The starting design is a 65-residue helical minibinder that lays its first two helices against its target, an Asp23/Gls24 family envelope stress response protein from Microbispora. Every structure and binding effect described here, however plausible, is computed rather than measured.

Target sequence: MSVPTAHGTTTISDRAFTRIAEQLASEDEHVTGLPHVSASVSGAVSAVHCDLAVRYPAPVPRLAAKIREHVRRRLRELTGIAVENVDIEVVKLVPERKSERKSGRKHERRGGDERRPRPA

Starting design: SVERQLRLLLFLIEATDDLEDAQEFYNLMEYKYNTEGKKSKEMRRLFQQASKLLKEKIEKYKKKQ

In silico complex, binder last:
Amino acid sequence: MSVPTAHGTTTISDRAFTRIAEQLASEDEHVTGLPHVSASVSGAVSAVHCDLAVRYPAPVPRLAAKIREHVRRRLRELTGIAVENVDIEVVKLVPERKSERKSGRKHERRGGDERRPRPA
Amino acid sequence: SVERQLRLLLFLIEATDDLEDAQEFYNLMEYKYNTEGKKSKEMRRLFQQASKLLKEKIEKYKKKQ
Repeated sequence: MSVPTAHGTTTISDRAFTRIAEQLASEDEHVTGLPHVSASVSGAVSAVHCDLAVRYPAPVPRLAAKIREHVRRRLRELTGIAVENVDIEVVKLVPERKSERKSGRKHERRGGDERRPRPA
Repeated sequence: SVERQLRLLLFLIEATDDLEDAQEFYNLMEYKYNTEGKKSKEMRRLFQQASKLLKEKIEKYKKKQ
């Protein structure tokens, strides 16, 4: 499906639009995983619904309001499409674990060290 | 800022497994790049990187055909 933009007619599919919204919603540091986003377009106006999982403790009402404005603004900036409604639903709260910072090991490589000797 | 928008679009091109989506993200990135009046070195680097990445994805798709 194509939607007009503020810069003339530019084709963007519903799928690409929702992928952008998903990434924008995930930019907040409290959001975990990839949000689920659905979009519905009526004429030249869009409505976006985001289901989020967030880490707690978190100020959920303020967080939802912040993410809503962030997504609305950034979608308009990126796509030129006016977003009439952005609805944020926090569907899951994930406890923040104490030692989680070093578990970035999903991308951690073991070994791969250089053969540079070190004096002891 | 426009650099931030380009970084997001580059990430989306990299992250997707769908070639049509990658092309759409690139087209939007190209539009943003071309309409920016003052292009920083970083903006040029990001756009060049996106062009290379899209080419790589297209080649991978062709090999699977």

From the binder's first helix, Gln5, Leu8, Leu9, Phe11 and Leu12 cover a surface formed by target Ile20, Gln23, Leu24 and Leu78. From the second, Phe25 rests against target Ala16, Arg19 and Ile20, while Leu28 and Lys32 reach the area around target Leu78. Binder Asp18 and Asp21 form salt bridges with target Arg15, and binder Glu24 hydrogen-bonds to target Ser13.

Each trial mutates the reference, the best binder so far, and is compared with it. The starting design is the first reference.

Trial 1. What happens with tyrosine in place of Gln5 and isoleucine in place of Leu8, both in the first helix?

Result: The predicted effect is strongly negative. Gln5 lies against target Leu78, and Leu8 against target Gln23 and Leu24, but the variant has no reliable placement. The bulky ring or isoleucine's branch near the backbone may fit poorly; this trial cannot separate them.

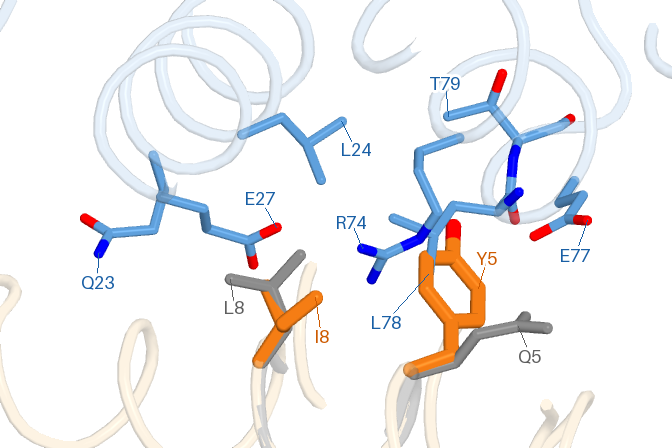
Positions 5 and 8 near target Gln23, Leu24 and Leu78, with the variant overlaid on the reference pose (old side chains gray, new ones orange, target residues blue). Only one of the repeated predictions is pictured each time, with dashes for its possible hydrogen bonds; some don't hold up in repeat predictions, and the text doesn't count them.

Trial 2. How does the second helix respond to leucine in place of Phe25?

Result: This mutation has a large negative predicted effect. The ring spans target Ala16, Arg19 and Ile20, and without it no convincing complex emerges. Leucine is also hydrophobic, so the ring's size and flat shape probably matter.

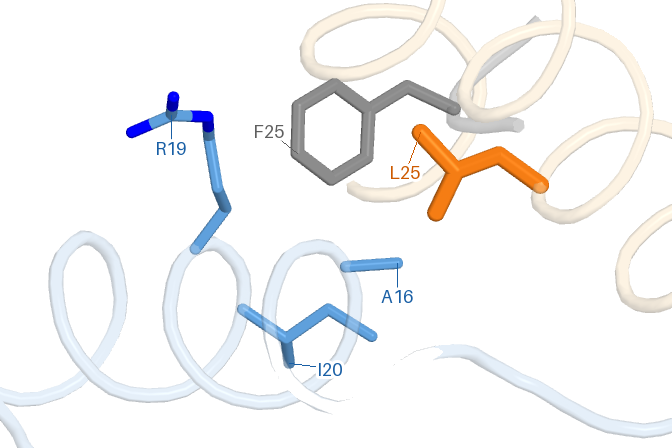
Leucine in place of Phe25, with target Ala16, Arg19 and Ile20.

Trial 3. What does asparagine in place of Leu12, in the first helix, do?

Result: The predicted effect is sharply negative. Leu12 sits against target Ile20 and Gln23, whereas the variant's position is uncertain. A polar amide is presumably a poor cover for the target's nonpolar isoleucine.

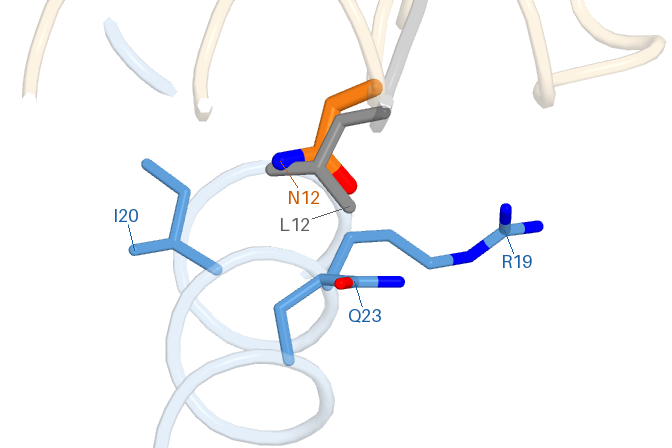
Asparagine in place of Leu12, with target Arg19, Ile20 and Gln23.

Trial 4. What follows from phenylalanine in place of Leu8?

Result: The predicted effect is positive, and this variant becomes the reference. Phe8 keeps leucine's contacts with target Gln23 and Leu24 and also reaches Ile20, Leu78 and Pro119. The larger ring appears to bridge hydrophobic residues on two target helices. Elsewhere, binder Arg7 meets target Ala120, and binder Leu28 eases away from target Leu78.

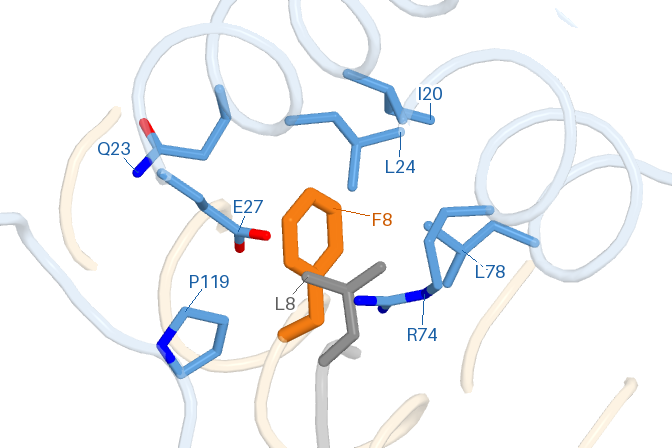
Phenylalanine in place of Leu8, with target Ile20, Gln23, Leu24 and Leu78.

Trial 5. What about proline in place of Leu12, together with glutamate in place of Asp18 in the following loop?

Result: The pair's predicted effect is strongly negative. Pro12 gives up leucine's contacts with target Arg19, Ile20 and Gln23, and Glu18 only grazes target Arg15, where aspartate makes a salt bridge. Proline may also distort the helix. Either mutation could be responsible.

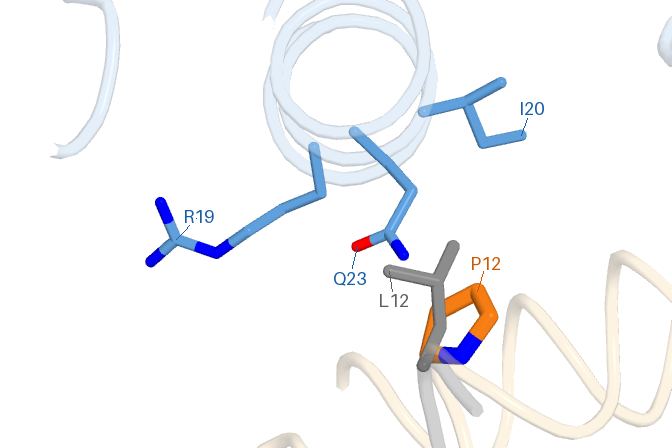
Proline in place of Leu12, with target Arg19, Ile20 and Gln23.

Trial 6. How does the binder fare with valine in place of Leu9 and phenylalanine in place of Leu28, one on each contacting helix?

Result: A large negative effect is predicted. Val9 loses leucine's faint touch on target Leu78. Phe28 settles against target Leu78 and Thr79, where leucine only brushes Ile12, Ile20 and Leu78. These contacts do not readily explain so large a setback.

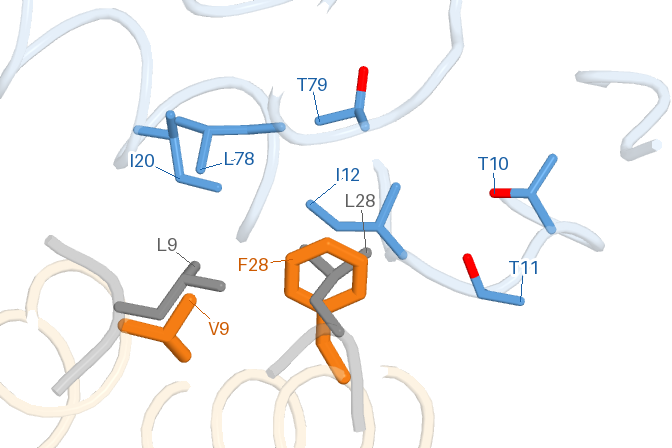
Valine in place of Leu9 and phenylalanine in place of Leu28, with target Ile12, Leu78 and Thr79.

Trial 7. What if the second helix carries glutamate in place of Leu28 and aspartate in place of Lys32?

Result: The predicted effect is negative by a wide margin. In the reference, Leu28 borders hydrophobic target residues, while Lys32 lies along target Leu78 and hydrogen-bonds to the backbone of Glu77. The variant cannot be placed reliably. Two acids may be unwelcome beside a nonpolar patch and a target glutamate.

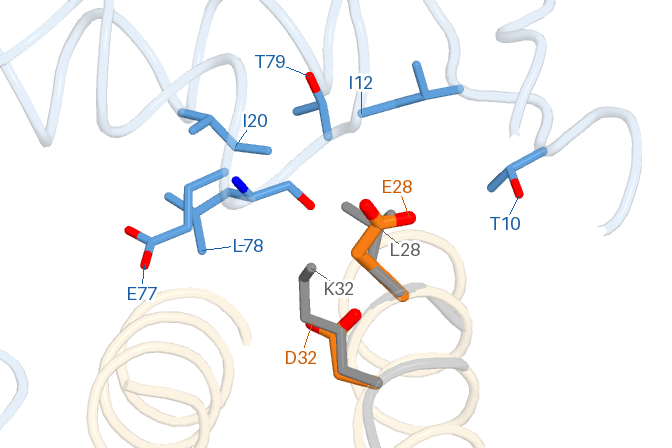
Glutamate in place of Leu28 and aspartate in place of Lys32, overlaid on the reference pose near target Ile12, Glu77 and Leu78.

Trial 8. What comes of isoleucine in place of Phe8?

Result: This mutation alone has a strongly negative predicted effect. Ile8 retains target Gln23 and Leu78 but loses Ile20, Leu24 and Pro119, suggesting that it cannot fill the ring's space. A salt bridge gained between binder Arg4 and target Glu27 does not compensate.

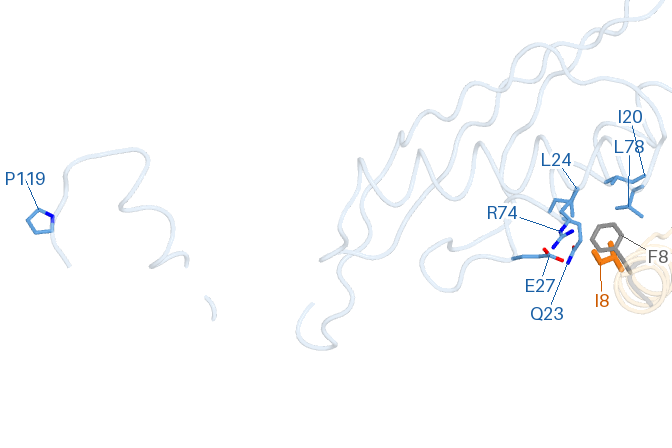
Isoleucine in place of Phe8, with target Ile20, Gln23, Leu24 and Leu78.

Trial 9. What happens with asparagine in place of Gln5 and, in the third helix, threonine in place of Ser51?

Result: A positive effect is predicted, and both mutations join the reference. Gln5 rests on target Glu77 and Leu78; the shorter Asn5 keeps Leu78 and hydrogen-bonds to target Arg74. Position 51 has no lasting target contact in either form. The new bond is a plausible cause, though neither mutation is tested alone.

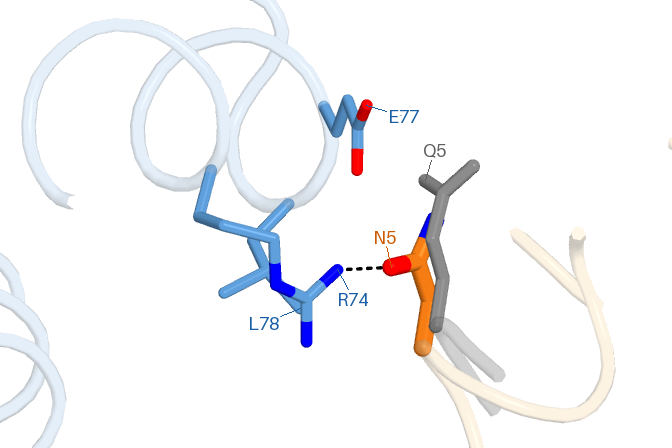
Asparagine in place of Gln5, with target Arg74, Glu77 and Leu78.

Trial 10. How does the first helix take glutamate in place of Arg4 and aspartate in place of Asn5?

Result: The predicted effect is roughly neutral, so the reference stays. Glu4 removes a positive charge beside target Arg74 but loses most of arginine's contact with it. Asp5 turns the hydrogen bond to that residue into a salt bridge, yet sits near the like charge of target Glu77. Gains and costs may cancel.

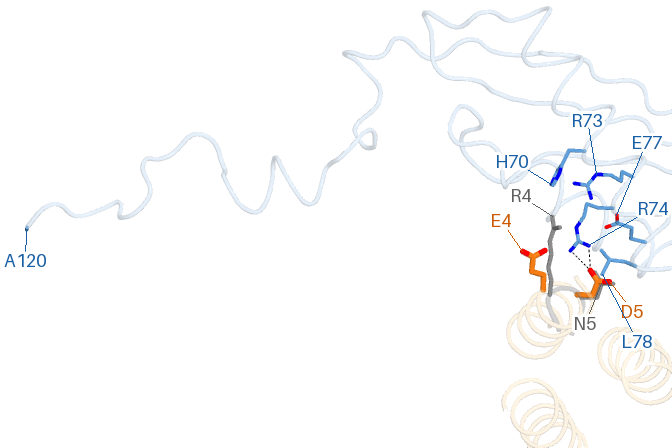
Glutamate in place of Arg4 and aspartate in place of Asn5, with target Arg74 and Glu77.

Trial 11. What about serine in place of Arg4 and tyrosine in place of Asn5?

Result: Here the predicted effect is strongly negative. Both reference residues touch target Arg74, while the variant finds no dependable pose. Tyrosine at position 5 also features in trial 1, hinting that it is too bulky here, but each time it has a companion mutation.

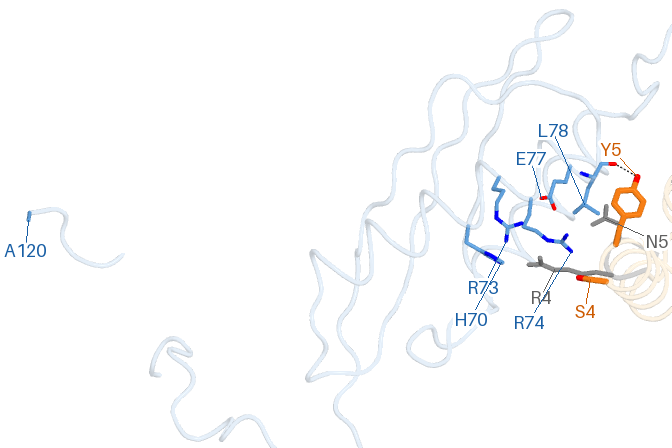
Serine in place of Arg4 and tyrosine in place of Asn5, with target Arg74, Glu77 and Leu78.

Trial 12. What follows from asparagine in place of Lys32 and, in the third helix, arginine in place of Glu42?

Result: Together they have a positive predicted effect, and the reference takes both. Lysine's contact with target Leu78 and bond to the Glu77 backbone give way to a hydrogen bond from Asn32 to the Leu78 backbone. Binder Leu28 also settles against target Ile12. The short amide may fit this edge better, although Arg42, away from the interface like its predecessor, could contribute indirectly.

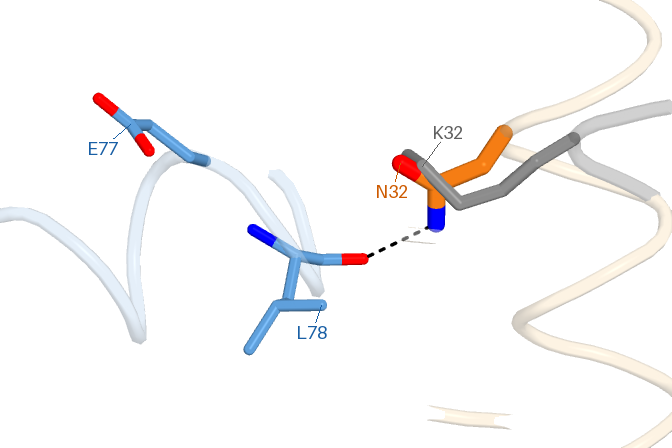
Asparagine in place of Lys32, with target Glu77 and Leu78.

Trial 13. How does the binder fare with proline in place of Phe8 and serine in place of Asp18?

Result: The predicted effect is negative. Of the ring's target partners, Ile20, Gln23, Leu24 and Leu78, proline keeps only Leu24, and Ser18 loses the salt bridge to target Arg15. The binder shifts, bringing its Leu9 onto target Ile20, which may cushion the losses.

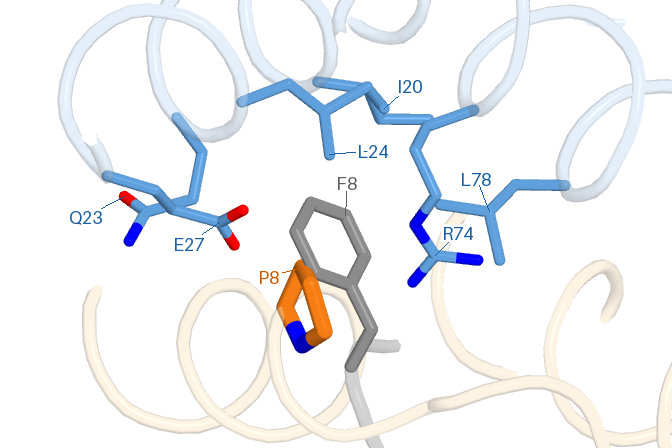
Proline in place of Phe8, with target Ile20, Gln23, Leu24 and Leu78.

Trial 14. What does asparagine in place of Leu28 do?

Result: Its predicted effect is large and negative. Leu28 nestles against target Ile12 and Thr79, whereas Asn28 hydrogen-bonds to the backbone of target Leu78. That bond apparently cannot replace leucine's nonpolar fit.

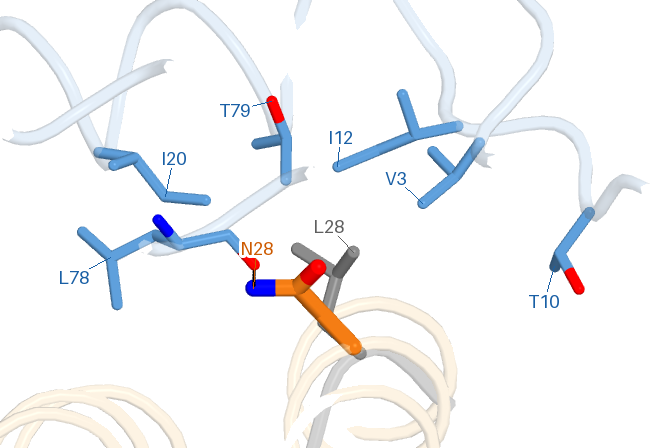
Asparagine in place of Leu28, with target Ile12, Leu78 and Thr79.

Trial 15. What comes of aspartate in place of Glu24, in the second helix?

Result: An essentially neutral effect is predicted, and the reference keeps Glu24. Both acids hydrogen-bond to the side chain and backbone of target Ser13 and touch Ala16, so either length seems to serve.

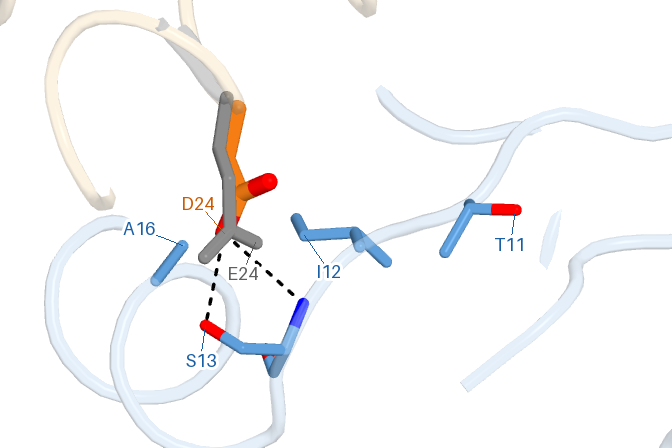
Aspartate in place of Glu24, with target Ile12, Ser13 and Ala16.

Trial 16. What happens with methionine in place of Leu9 and tryptophan in place of Phe25?

Result: The predicted effect is strongly negative. Met9 still touches target Leu78, and Trp25 keeps target Ala16, Arg19 and Ile20 while adding a hydrogen bond to the Ala16 backbone. Binder Leu28, however, loses target Ile12. The larger ring might displace its helix, but the contacts leave the cause unclear.

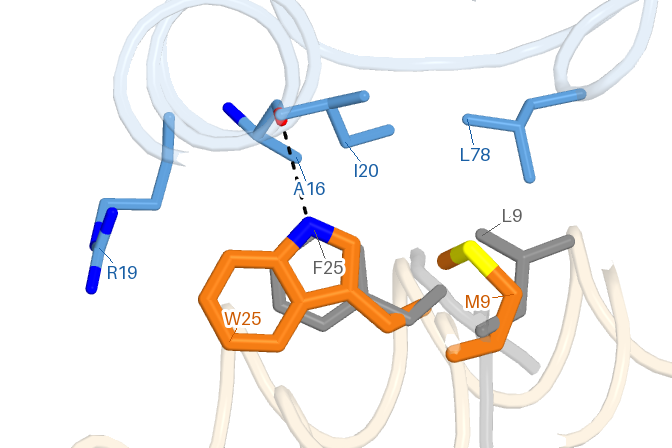
Methionine in place of Leu9 and tryptophan in place of Phe25, with target Ala16, Arg19, Ile20 and Leu78.

The best design is the reference from trial 12, carrying Asn5, Phe8, Asn32, Arg42 and Thr51. Relative to the start, their combined predicted effect is strongly positive, and the interface is modelled with confidence.

Final design: SVERNLRFLLFLIEATDDLEDAQEFYNLMEYNYNTEGKKSKRMRRLFQQATKLLKEKIEKYKKKQ

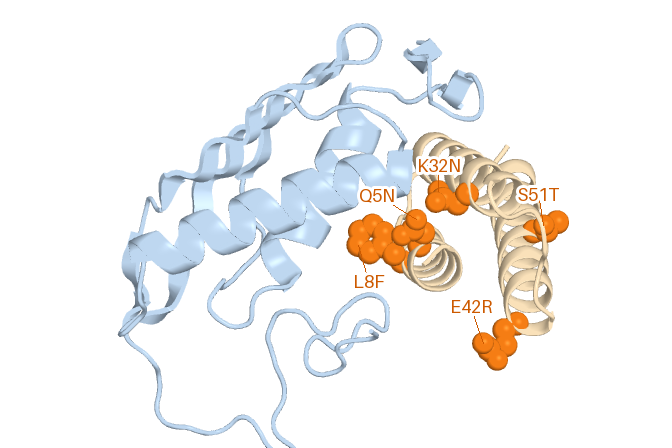
The final complex, with the target pale blue, the binder pale orange and side chains that differ from the start as orange spheres.

The predictions favor a binder that covers target Ile20, Leu24 and Leu78 and their surroundings with well-fitted hydrophobic side chains: phenylalanine at binder positions 8 and 25, and leucine at 12 and 28. Around this core, the favored design has acids at 18 and 21 facing target Arg15, and either acid serves at 24 for target Ser13. Asparagines at 5 and 32 offer hydrogen bonds to target Arg74 and the Leu78 backbone, though each is supported only as part of a pair of mutations.

The predictions argue against asparagine at binder positions 12 and 28, isoleucine at 8 and leucine at 25. Less certainly, since the evidence comes from paired mutations, they also discourage proline in the first helix, tyrosine at 5, bulkier residues at 25 and 28, and acids at 28 and 32 together. In the core, they favor preserving nonpolar fit over trading it for an extra hydrogen bond.